# A nanobody against a MarR family regulator

The target was a DNA-binding MarR family transcriptional regulator from Cytophagales.

Target sequence: MSIEKDIQQNSFKSPYSKAVINIFYTNNWLTSLQMEIFKPFDLTPQQYNVLRILRGQYPEPITVIAIIERMLDKMSNASRLVDKLLAKDLVIRKVCPNDRRAVDVIITQKGLDLLAELDVLQQKWEEQLYGLTECEANQLSCLLDKLRNSEPSNELEELTKKITNN

Starting nanobody, numbered sequentially along the chain: QVQLQESGGGLVQPGGSLRLSCAASGRIFEIISVSWFRQAPGKEREFVAVAKYNGGKRFYADSVQGRFTVSRDDAKNTVYLQMNSLKPEDTAVYYCAIEVIGLLLFGVVYWGQGTQVTVSS

Predicted structure:
Amino acid sequence: MSIEKDIQQNSFKSPYSKAVINIFYTNNWLTSLQMEIFKPFDLTPQQYNVLRILRGQYPEPITVIAIIERMLDKMSNASRLVDKLLAKDLVIRKVCPNDRRAVDVIITQKGLDLLAELDVLQQKWEEQLYGLTECEANQLSCLLDKLRNSEPSNELEELTKKITNN
Amino acid sequence: QVQLQESGGGLVQPGGSLRLSCAASGRIFEIISVSWFRQAPGKEREFVAVAKYNGGKRFYADSVQGRFTVSRDDAKNTVYLQMNSLKPEDTAVYYCAIEVIGLLLFGVVYWGQGTQVTVSS
């Protein structure tokens, strides 16, 4: 199945446009697969992200600041996410013995059990993502990195200066 | 799809030692941690030990601290649990678990099938 078929486009004149649109479409497609995994568990992706970070640190409790530093979405309100997970008994708060104002968070056994069920679903869904060879996956990663590391042209910078000075 | 197989369980007298092995095969991605859990009959599964790959930290349940040691052989994709000074309370099915970075979600844990450890005189 091609990007032209998926978005009902007859053709692309530019391989650059085709590649960029394909990146956006593929991101949306991957996001929809993730949402199917979360749906039976009444979790948002951000709530899941907090739980997986805490599992990765288990049995060590960590602070809300440390959770934020590991989040994929740095702008998430981690304190509110922790409160929602606490209400579901998926996490608990521990008060730091040396500083009563510091609060650590740790995942509960209920939270670990819930993630174990999600892991089973993730494994099943991920099997369909091995359509690329290892060589192709490596090449794709390199090309995506190259795309993001391009610098703006001097011409673009000069045009921007011209517009803002006029 | 990582597959885990535990081995090295068996019957041992109190005070004895066992070394459990957990061999990983399949598509092994970036490993976050390797853990051991155990479940005695009629009880909940409980944490025993973990080896973190980032930073090299190891943690142990209080009940096994100083008696059990977790280690790994990355060349063989194998993790070990050395169990010394075994007590009847250590009788359980022991499970290994490996957390890796998944394709759709940033963490996924695979579990082994378990190996029986029995400590009795």

All structures and outcomes were computed rather than measured, with effects on binding judged from the interfaces of predicted complexes.

## Trial 1: Ile32 and Lys52

With leucine in place of the binder's Ile32 and serine in place of its Lys52, the target was predicted to be bound worse than by the starting design, which remained the incumbent. Ile32, in CDR1, had no consistent partner. Lys52, in CDR2, had hydrogen-bonded to the backbone of target Gly56 and Tyr58 while lying against Gln57. The variant could not be placed reliably on the target. Serine was probably too short to reach that backbone, although the two mutations were not separated.

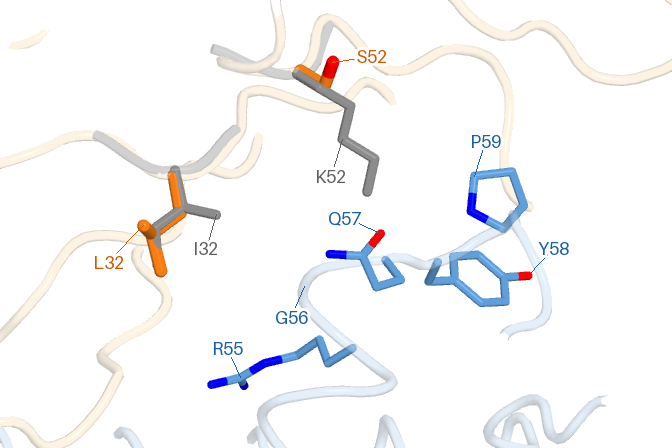
Serine in place of Lys52 and leucine in place of Ile32, overlaid on the earlier pose near target Arg55 to Pro59, with old side chains gray, new ones orange and target residues blue. In every panel, a dashed line is a polar contact in that particular model; the text goes by what most predictions agree on, which may be fewer bonds.

## Trial 2: Leu104

For threonine in place of Leu104, the computed verdict was an impaired binder. This CDR3 leucine had nestled among target Leu33, Gln34, Ile37, Trp125, Glu126 and Leu129, with backbone hydrogen bonds to Gln34 and Glu126. No dependable pose emerged for the variant. A shorter, polar side chain presumably filled this largely hydrophobic patch poorly.

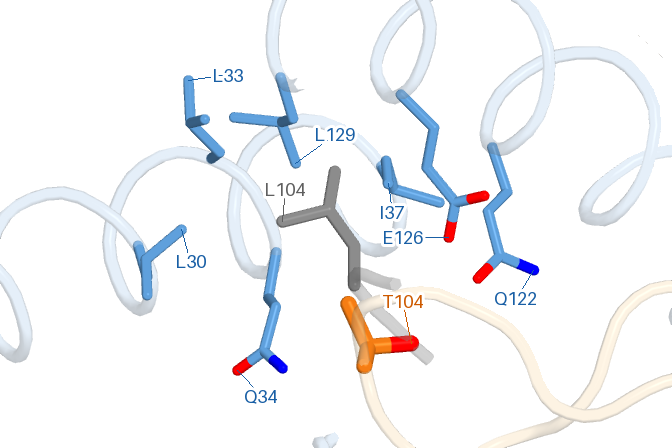
Threonine in place of Leu104, overlaid on the earlier pose near target Leu33, Gln34, Ile37 and Leu129.

## Trial 3: Gly107 and Tyr110

Once phenylalanine stood in place of Gly107 and glutamate in place of Tyr110, the predicted grip was far looser than the incumbent's. Within CDR3, the Gly107 backbone had hydrogen-bonded to target Tyr48 and Arg55, and Tyr110 had rested on target Gln123. The variant's position was uncertain. Glycine permits close backbone approach that a ring could obstruct, and glutamate exchanged an aromatic surface for a charge near an acidic target helix. Either mutation might have been responsible.

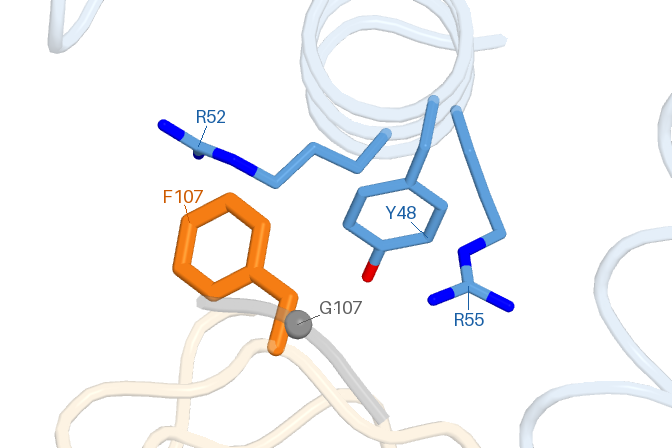
Phenylalanine in place of Gly107, overlaid on the earlier pose near target Tyr48, Arg52 and Arg55.

## Trial 4: Leu104 and Leu105

The variant with arginine in place of Leu104 and alanine in place of Leu105 had far lower predicted affinity than the incumbent. Leu104 had occupied the patch around target Ile37 and Trp125, and its CDR3 neighbour Leu105 had touched target Ile37, Phe38, Tyr48 and Gln122. No convincing complex was obtained. Charging one side chain and truncating the next plausibly removed much of the loop's hydrophobic anchorage.

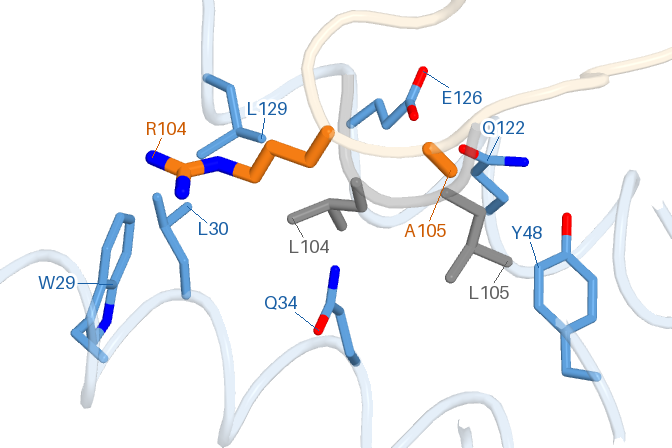
Arginine in place of Leu104 and alanine in place of Leu105, overlaid on the earlier pose near target Gln34, Tyr48, Gln122 and Glu126.

## Trial 5: Phe106 and Val109

With tryptophan in place of Phe106 and glutamine in place of Val109, the binder was expected to bind more tightly, and it became the incumbent. Phe106 had lain against target Arg52 and Leu72, whereas the larger indole met Tyr48, Arg52 and Gln122. Gln109 kept valine's contact with target Arg55 and its backbone hydrogen bond to Asp119, adding another to Gln123. Elsewhere in CDR3, Leu104 lost its packing against target Leu33 and Ile37 and its backbone bond to Gln34. The broader ring and added hydrogen bond may have outweighed those losses, but neither mutation could be credited alone.

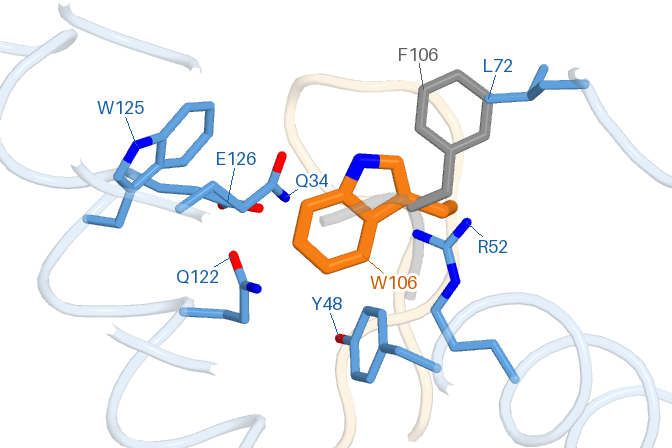
Tryptophan in place of Phe106, with target Tyr48, Arg52, Leu72 and Gln122.

## Trial 6: Leu103

Following the introduction of serine in place of Leu103, the target was predicted to be bound far worse than by the incumbent. This CDR3 leucine had covered target Glu126, Leu129 and Tyr130 and made a backbone hydrogen bond to Glu126. The variant had no trustworthy pose. Serine could in principle supply the same backbone bond, so lost nonpolar surface was the likelier cause.

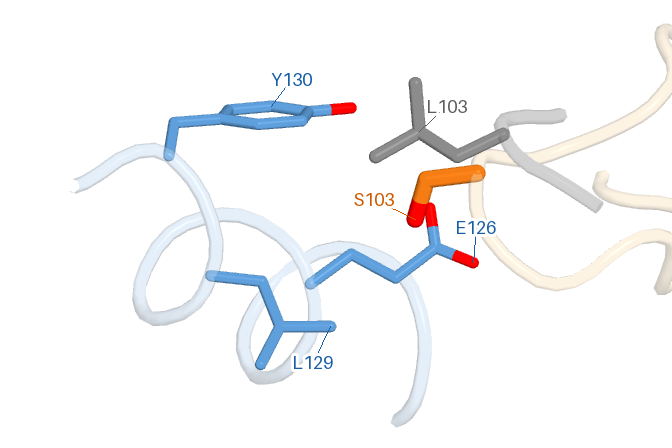
Serine in place of Leu103, with target Glu126, Leu129 and Tyr130.

## Trial 7: Leu103

For methionine in place of Leu103, the computed verdict was a roughly equivalent binder, and the incumbent was retained. Methionine reproduced both the packing against target Glu126, Leu129 and Tyr130 and the backbone bond to Glu126. A flexible hydrophobic chain of similar volume apparently served as well as leucine.

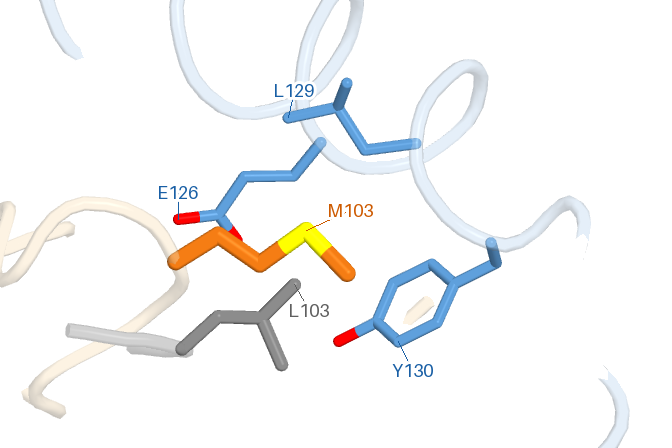
Methionine in place of Leu103, with target Glu126, Leu129 and Tyr130.

## Trial 8: Lys52 and Gly107

Once tyrosine stood in place of Lys52 and glutamate in place of Gly107, the modelled grip was far looser than the incumbent's. Lys52 had hydrogen-bonded to the backbone of target Gly56, Gln57 and Tyr58 and formed a salt bridge with Glu60. The Gly107 backbone had bonded to target Arg55. The variant could not be positioned with confidence. Tyrosine lacked the charge for the salt bridge, and glutamate may have crowded CDR3, but their shares of the loss were unknown.

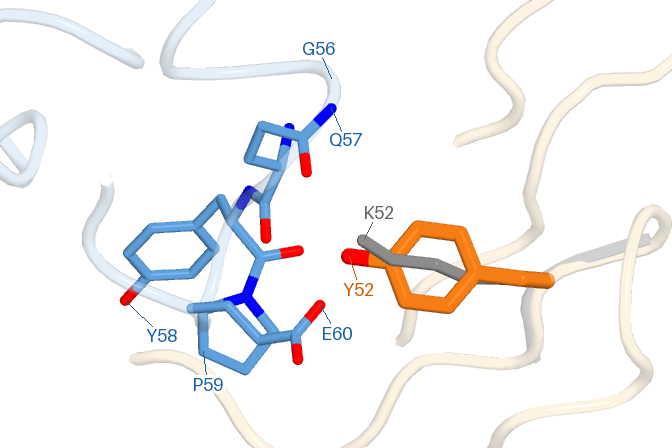
Tyrosine in place of Lys52, overlaid on the earlier pose near target Gly56 to Glu60.

## Trial 9: Leu103

The variant with phenylalanine in place of Leu103 had far lower predicted affinity than the incumbent. Leucine's fit against target Glu126, Leu129 and Tyr130 gave way to an ill-defined complex. Since methionine had been tolerated, shape seemed to matter alongside hydrophobicity, a rigid, flat ring being less able to adapt.

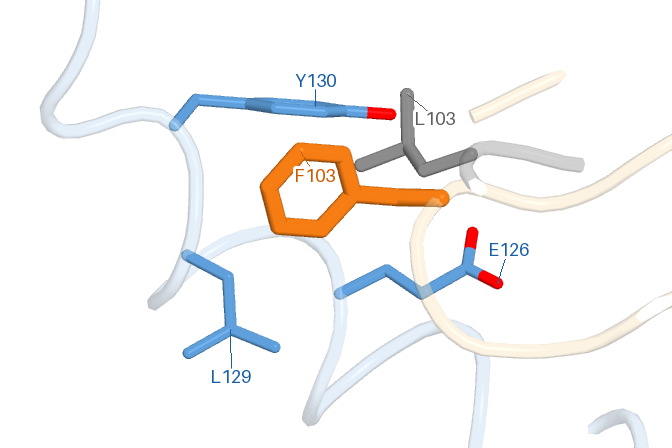
Phenylalanine in place of Leu103, with target Glu126, Leu129 and Tyr130.

## Trial 10: Lys57 and Phe59

With asparagine in place of Lys57 and valine in place of Phe59, the binder was expected to bind about as tightly as the incumbent, and neither CDR2 mutation was kept. Lys57 had only grazed target Glu60 in the incumbent, as did asparagine. Phe59 had spanned target Pro59 and Glu60, while valine reached just Pro59. A smaller nonpolar contact appeared sufficient at this loop.

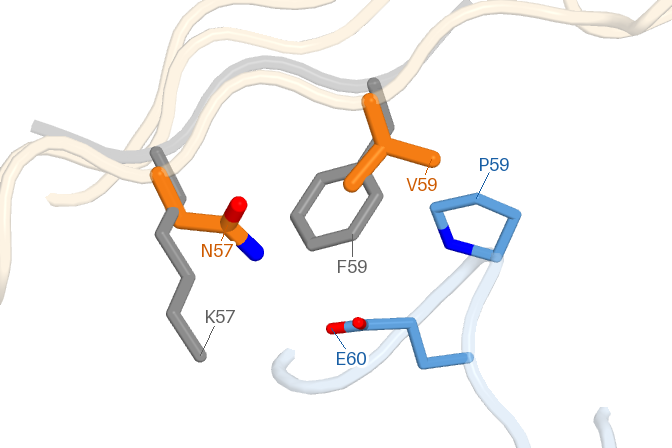
Valine in place of Phe59 and asparagine in place of Lys57, with target Pro59 and Glu60.

## Trial 11: Arg27

Following the introduction of tryptophan in place of Arg27, the target was predicted to be bound far worse than by the incumbent. This CDR1 arginine had touched target Tyr130 in the starting design but had no persistent contact in the incumbent. The variant nevertheless lacked a reliable pose, a result the contacts did not explain.

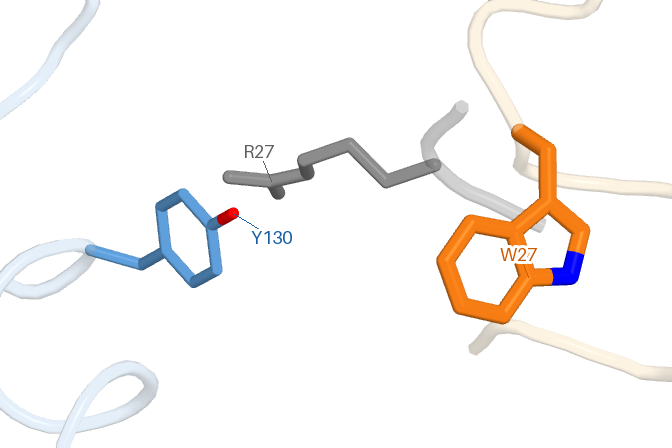
Tryptophan in place of Arg27, overlaid on the earlier pose near target Tyr130.

## Trial 12: Leu103

For tyrosine in place of Leu103, the computed verdict was an impaired binder. No credible arrangement replaced leucine's contacts with target Glu126, Leu129 and Tyr130, again suggesting that a ring suited the site poorly. Why the loss was smaller than with phenylalanine remained unclear.

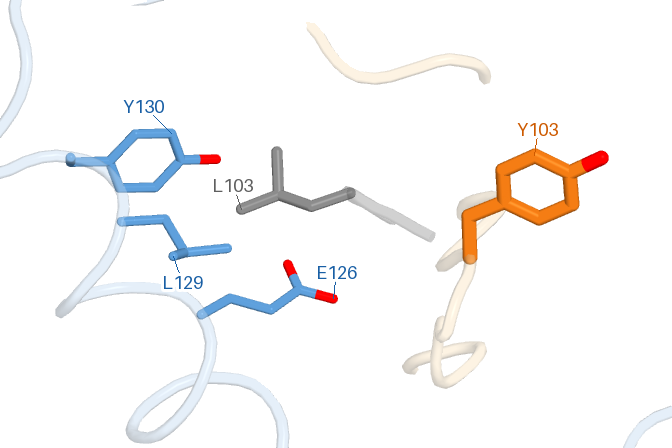
Tyrosine in place of Leu103, overlaid on the earlier pose near target Glu126, Leu129 and Tyr130.

## Trial 13: Leu103

Once tryptophan stood in place of Leu103, the predicted grip was far looser than the incumbent's. The complex was again poorly defined. The indole was probably too bulky to sit where leucine had met target Leu129 and Tyr130 while leaving the binder's backbone within reach of target Glu126.

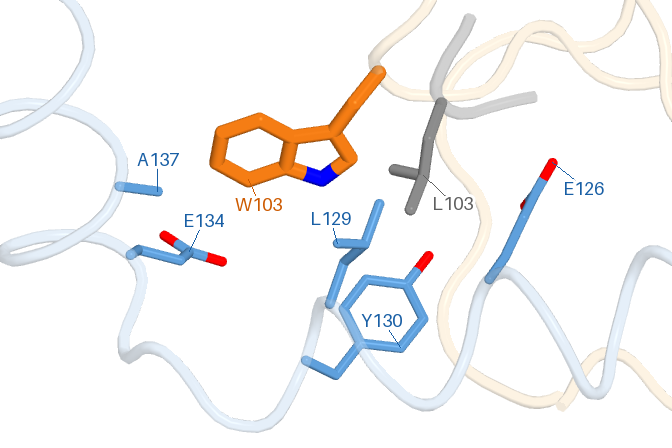
Tryptophan in place of Leu103, overlaid on the earlier pose near target Glu126, Leu129, Tyr130, Glu134 and Ala137.

## Trial 14: Val50

The variant with leucine in place of Val50 had lower predicted affinity than the incumbent. This CDR2 valine had only brushed target Tyr58 and Pro59, whereas leucine pressed against Gln57. Binder Trp106 gained contact with target Phe38, and binder Lys52 gained a hydrogen bond to target Gln57 but approached the similarly charged target Arg70. Meanwhile, binder Phe47, Phe59 and Leu104 lost their packing against target Tyr58, Pro59 and Trp125, respectively. The extra bulk seemed to disturb more useful contacts than it created.

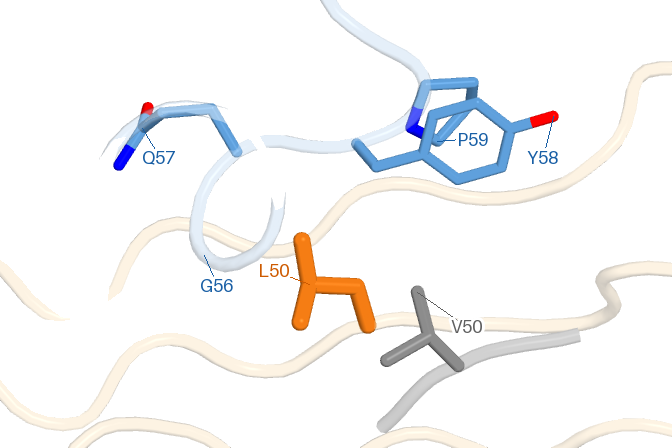
Leucine in place of Val50, with target Gly56, Gln57, Tyr58 and Pro59.

## Trial 15: Phe59 and Trp106

With histidine in place of Phe59 and glutamate in place of Trp106, the binder was expected to bind about as tightly as the incumbent, which was retained. The pose shifted. Where Phe59 had covered target Pro59 and Glu60, histidine hydrogen-bonded to Gln57 and Glu60. Glutamate exchanged tryptophan's contacts with target Tyr48, Arg52 and Gln122 for a hydrogen bond to Asn49 and packing against Asn49 and Leu72.

Binder Phe47 moved from target Tyr58 and Pro59 to Gln57 and Glu60. Binder Ser35 gained a bond to the target's Gly56 backbone, while binder Gly107 lost its bond to target Arg55. The new contacts apparently offset those surrendered.

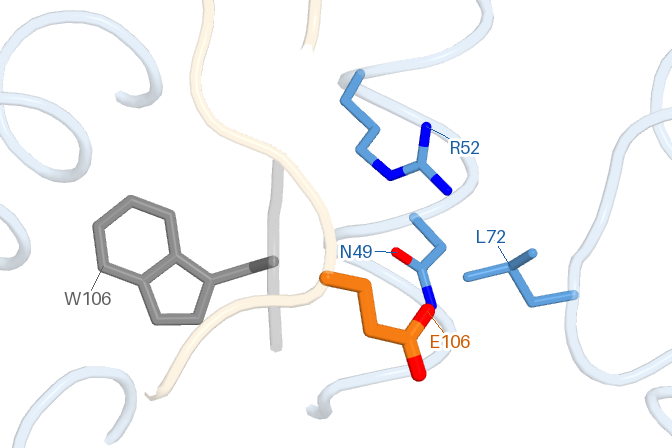
Glutamate in place of Trp106, with the old binder overlaid on the new pose near target Asn49, Arg52 and Leu72.

## Trial 16: Phe59 and Tyr110

Following the introduction of methionine in place of Phe59 and isoleucine in place of Tyr110, the target was predicted to be bound worse than by the incumbent. Methionine preserved the contacts with target Pro59 and Glu60, but isoleucine scarcely reached target Gln123, on which tyrosine had rested. Binder Leu104 gained packing and a backbone bond with target Gln34, and binder Val108 met target Gln122. Losing the tyrosine ring was a plausible cause of the decline, though that mutation was never tested alone.

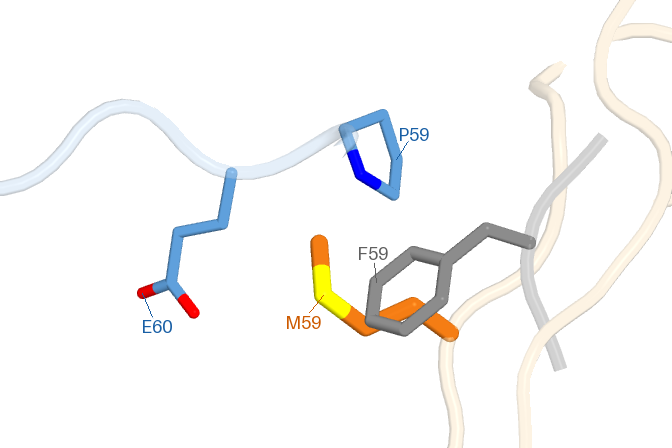
Methionine in place of Phe59, with target Pro59 and Glu60.

## Trial 17: Val108

For leucine in place of Val108, the computed verdict was a greatly improved binder, which became the incumbent. This CDR3 valine had touched target Asp119 and Gln123, whereas leucine lay along Asp119, Gln122 and Glu126, on successive turns of a helix. Even polar residues offer methylene groups for packing, and the longer hydrocarbon probably fitted that surface more fully.

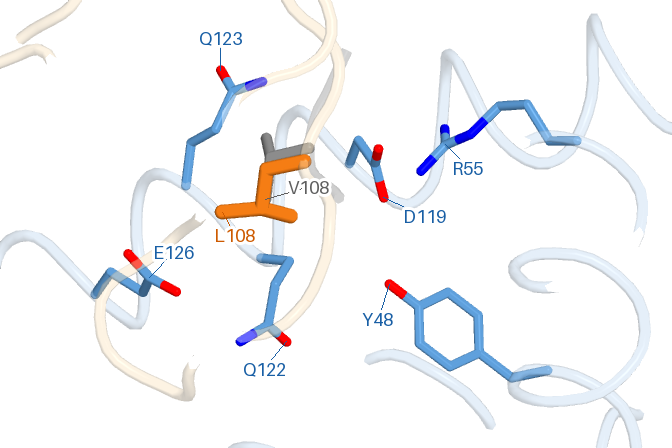
Leucine in place of Val108, with target Asp119, Gln122, Gln123 and Glu126.

## Trial 18: Leu108

The variant with glutamine in place of Leu108 had lower predicted affinity than the incumbent and was not kept. Glutamine met target Gln123 instead of Asp119, Gln122 and Glu126. Binder Arg27 and Leu103 lost touch with target Tyr130, and binder Gln109 lost its backbone bond to target Gln123, although binder Lys52 gained one to the target's Gln57 backbone. Taken with valine, this suggested that the position needed both reach and nonpolar character.

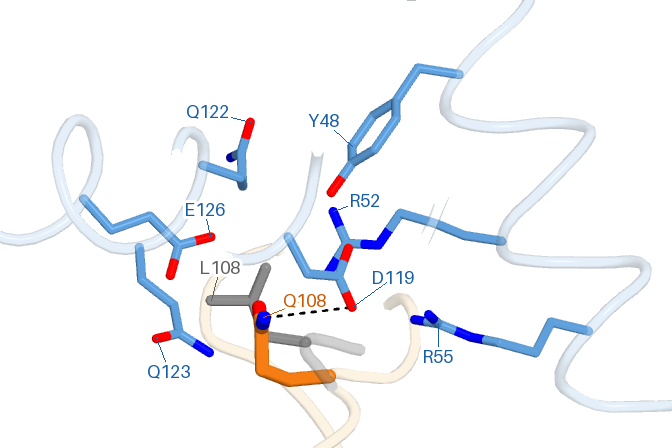
Glutamine in place of Leu108, with target Asp119, Gln122, Gln123 and Glu126.

## The resulting design and the target's preferences

The best design came from trial 17 and carried tryptophan in place of Phe106, leucine in place of Val108 and glutamine in place of Val109. It was predicted to bind far better than the starting nanobody, with moderate confidence in the modelled interface.

Final sequence: QVQLQESGGGLVQPGGSLRLSCAASGRIFEIISVSWFRQAPGKEREFVAVAKYNGGKRFYADSVQGRFTVSRDDAKNTVYLQMNSLKPEDTAVYYCAIEVIGLLLWGLQYWGQGTQVTVSS

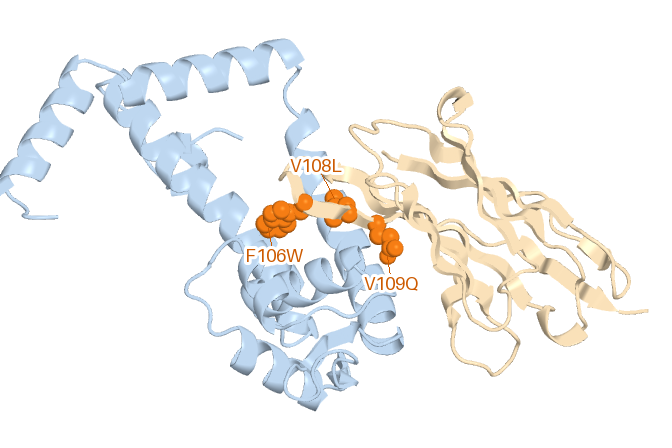
The whole final complex, with the target pale blue, the binder pale orange and side chains that differ from the start as orange spheres.

The predictions favored an interface carried mainly by CDR3. Binder position 103 called for leucine or methionine against target Leu129 and Tyr130, position 104 for leucine beside target Trp125, and position 108 for leucine along the target's Asp119 to Glu126 helix. Binder Trp106 and Gln109 were favored as a pair. The best design also kept Gly107 and Glu99 against target Arg55, Tyr110 on target Gln123, and Lys52 bonded to the backbone of target Gly56 and Tyr58, although none of these was tested singly. Binder positions 57 and 59 appeared more permissive.

The predictions disfavored serine or aromatic rings at binder position 103, the polar replacements tried at 104 and 108, extra bulk at 50 and tryptophan at 27. Every paired mutation that removed Lys52, Gly107 or Tyr110 also lowered predicted binding. Overall, they favored aliphatic side chains of well-matched size against the target's helices, with the CDR3 backbone left free to form hydrogen bonds.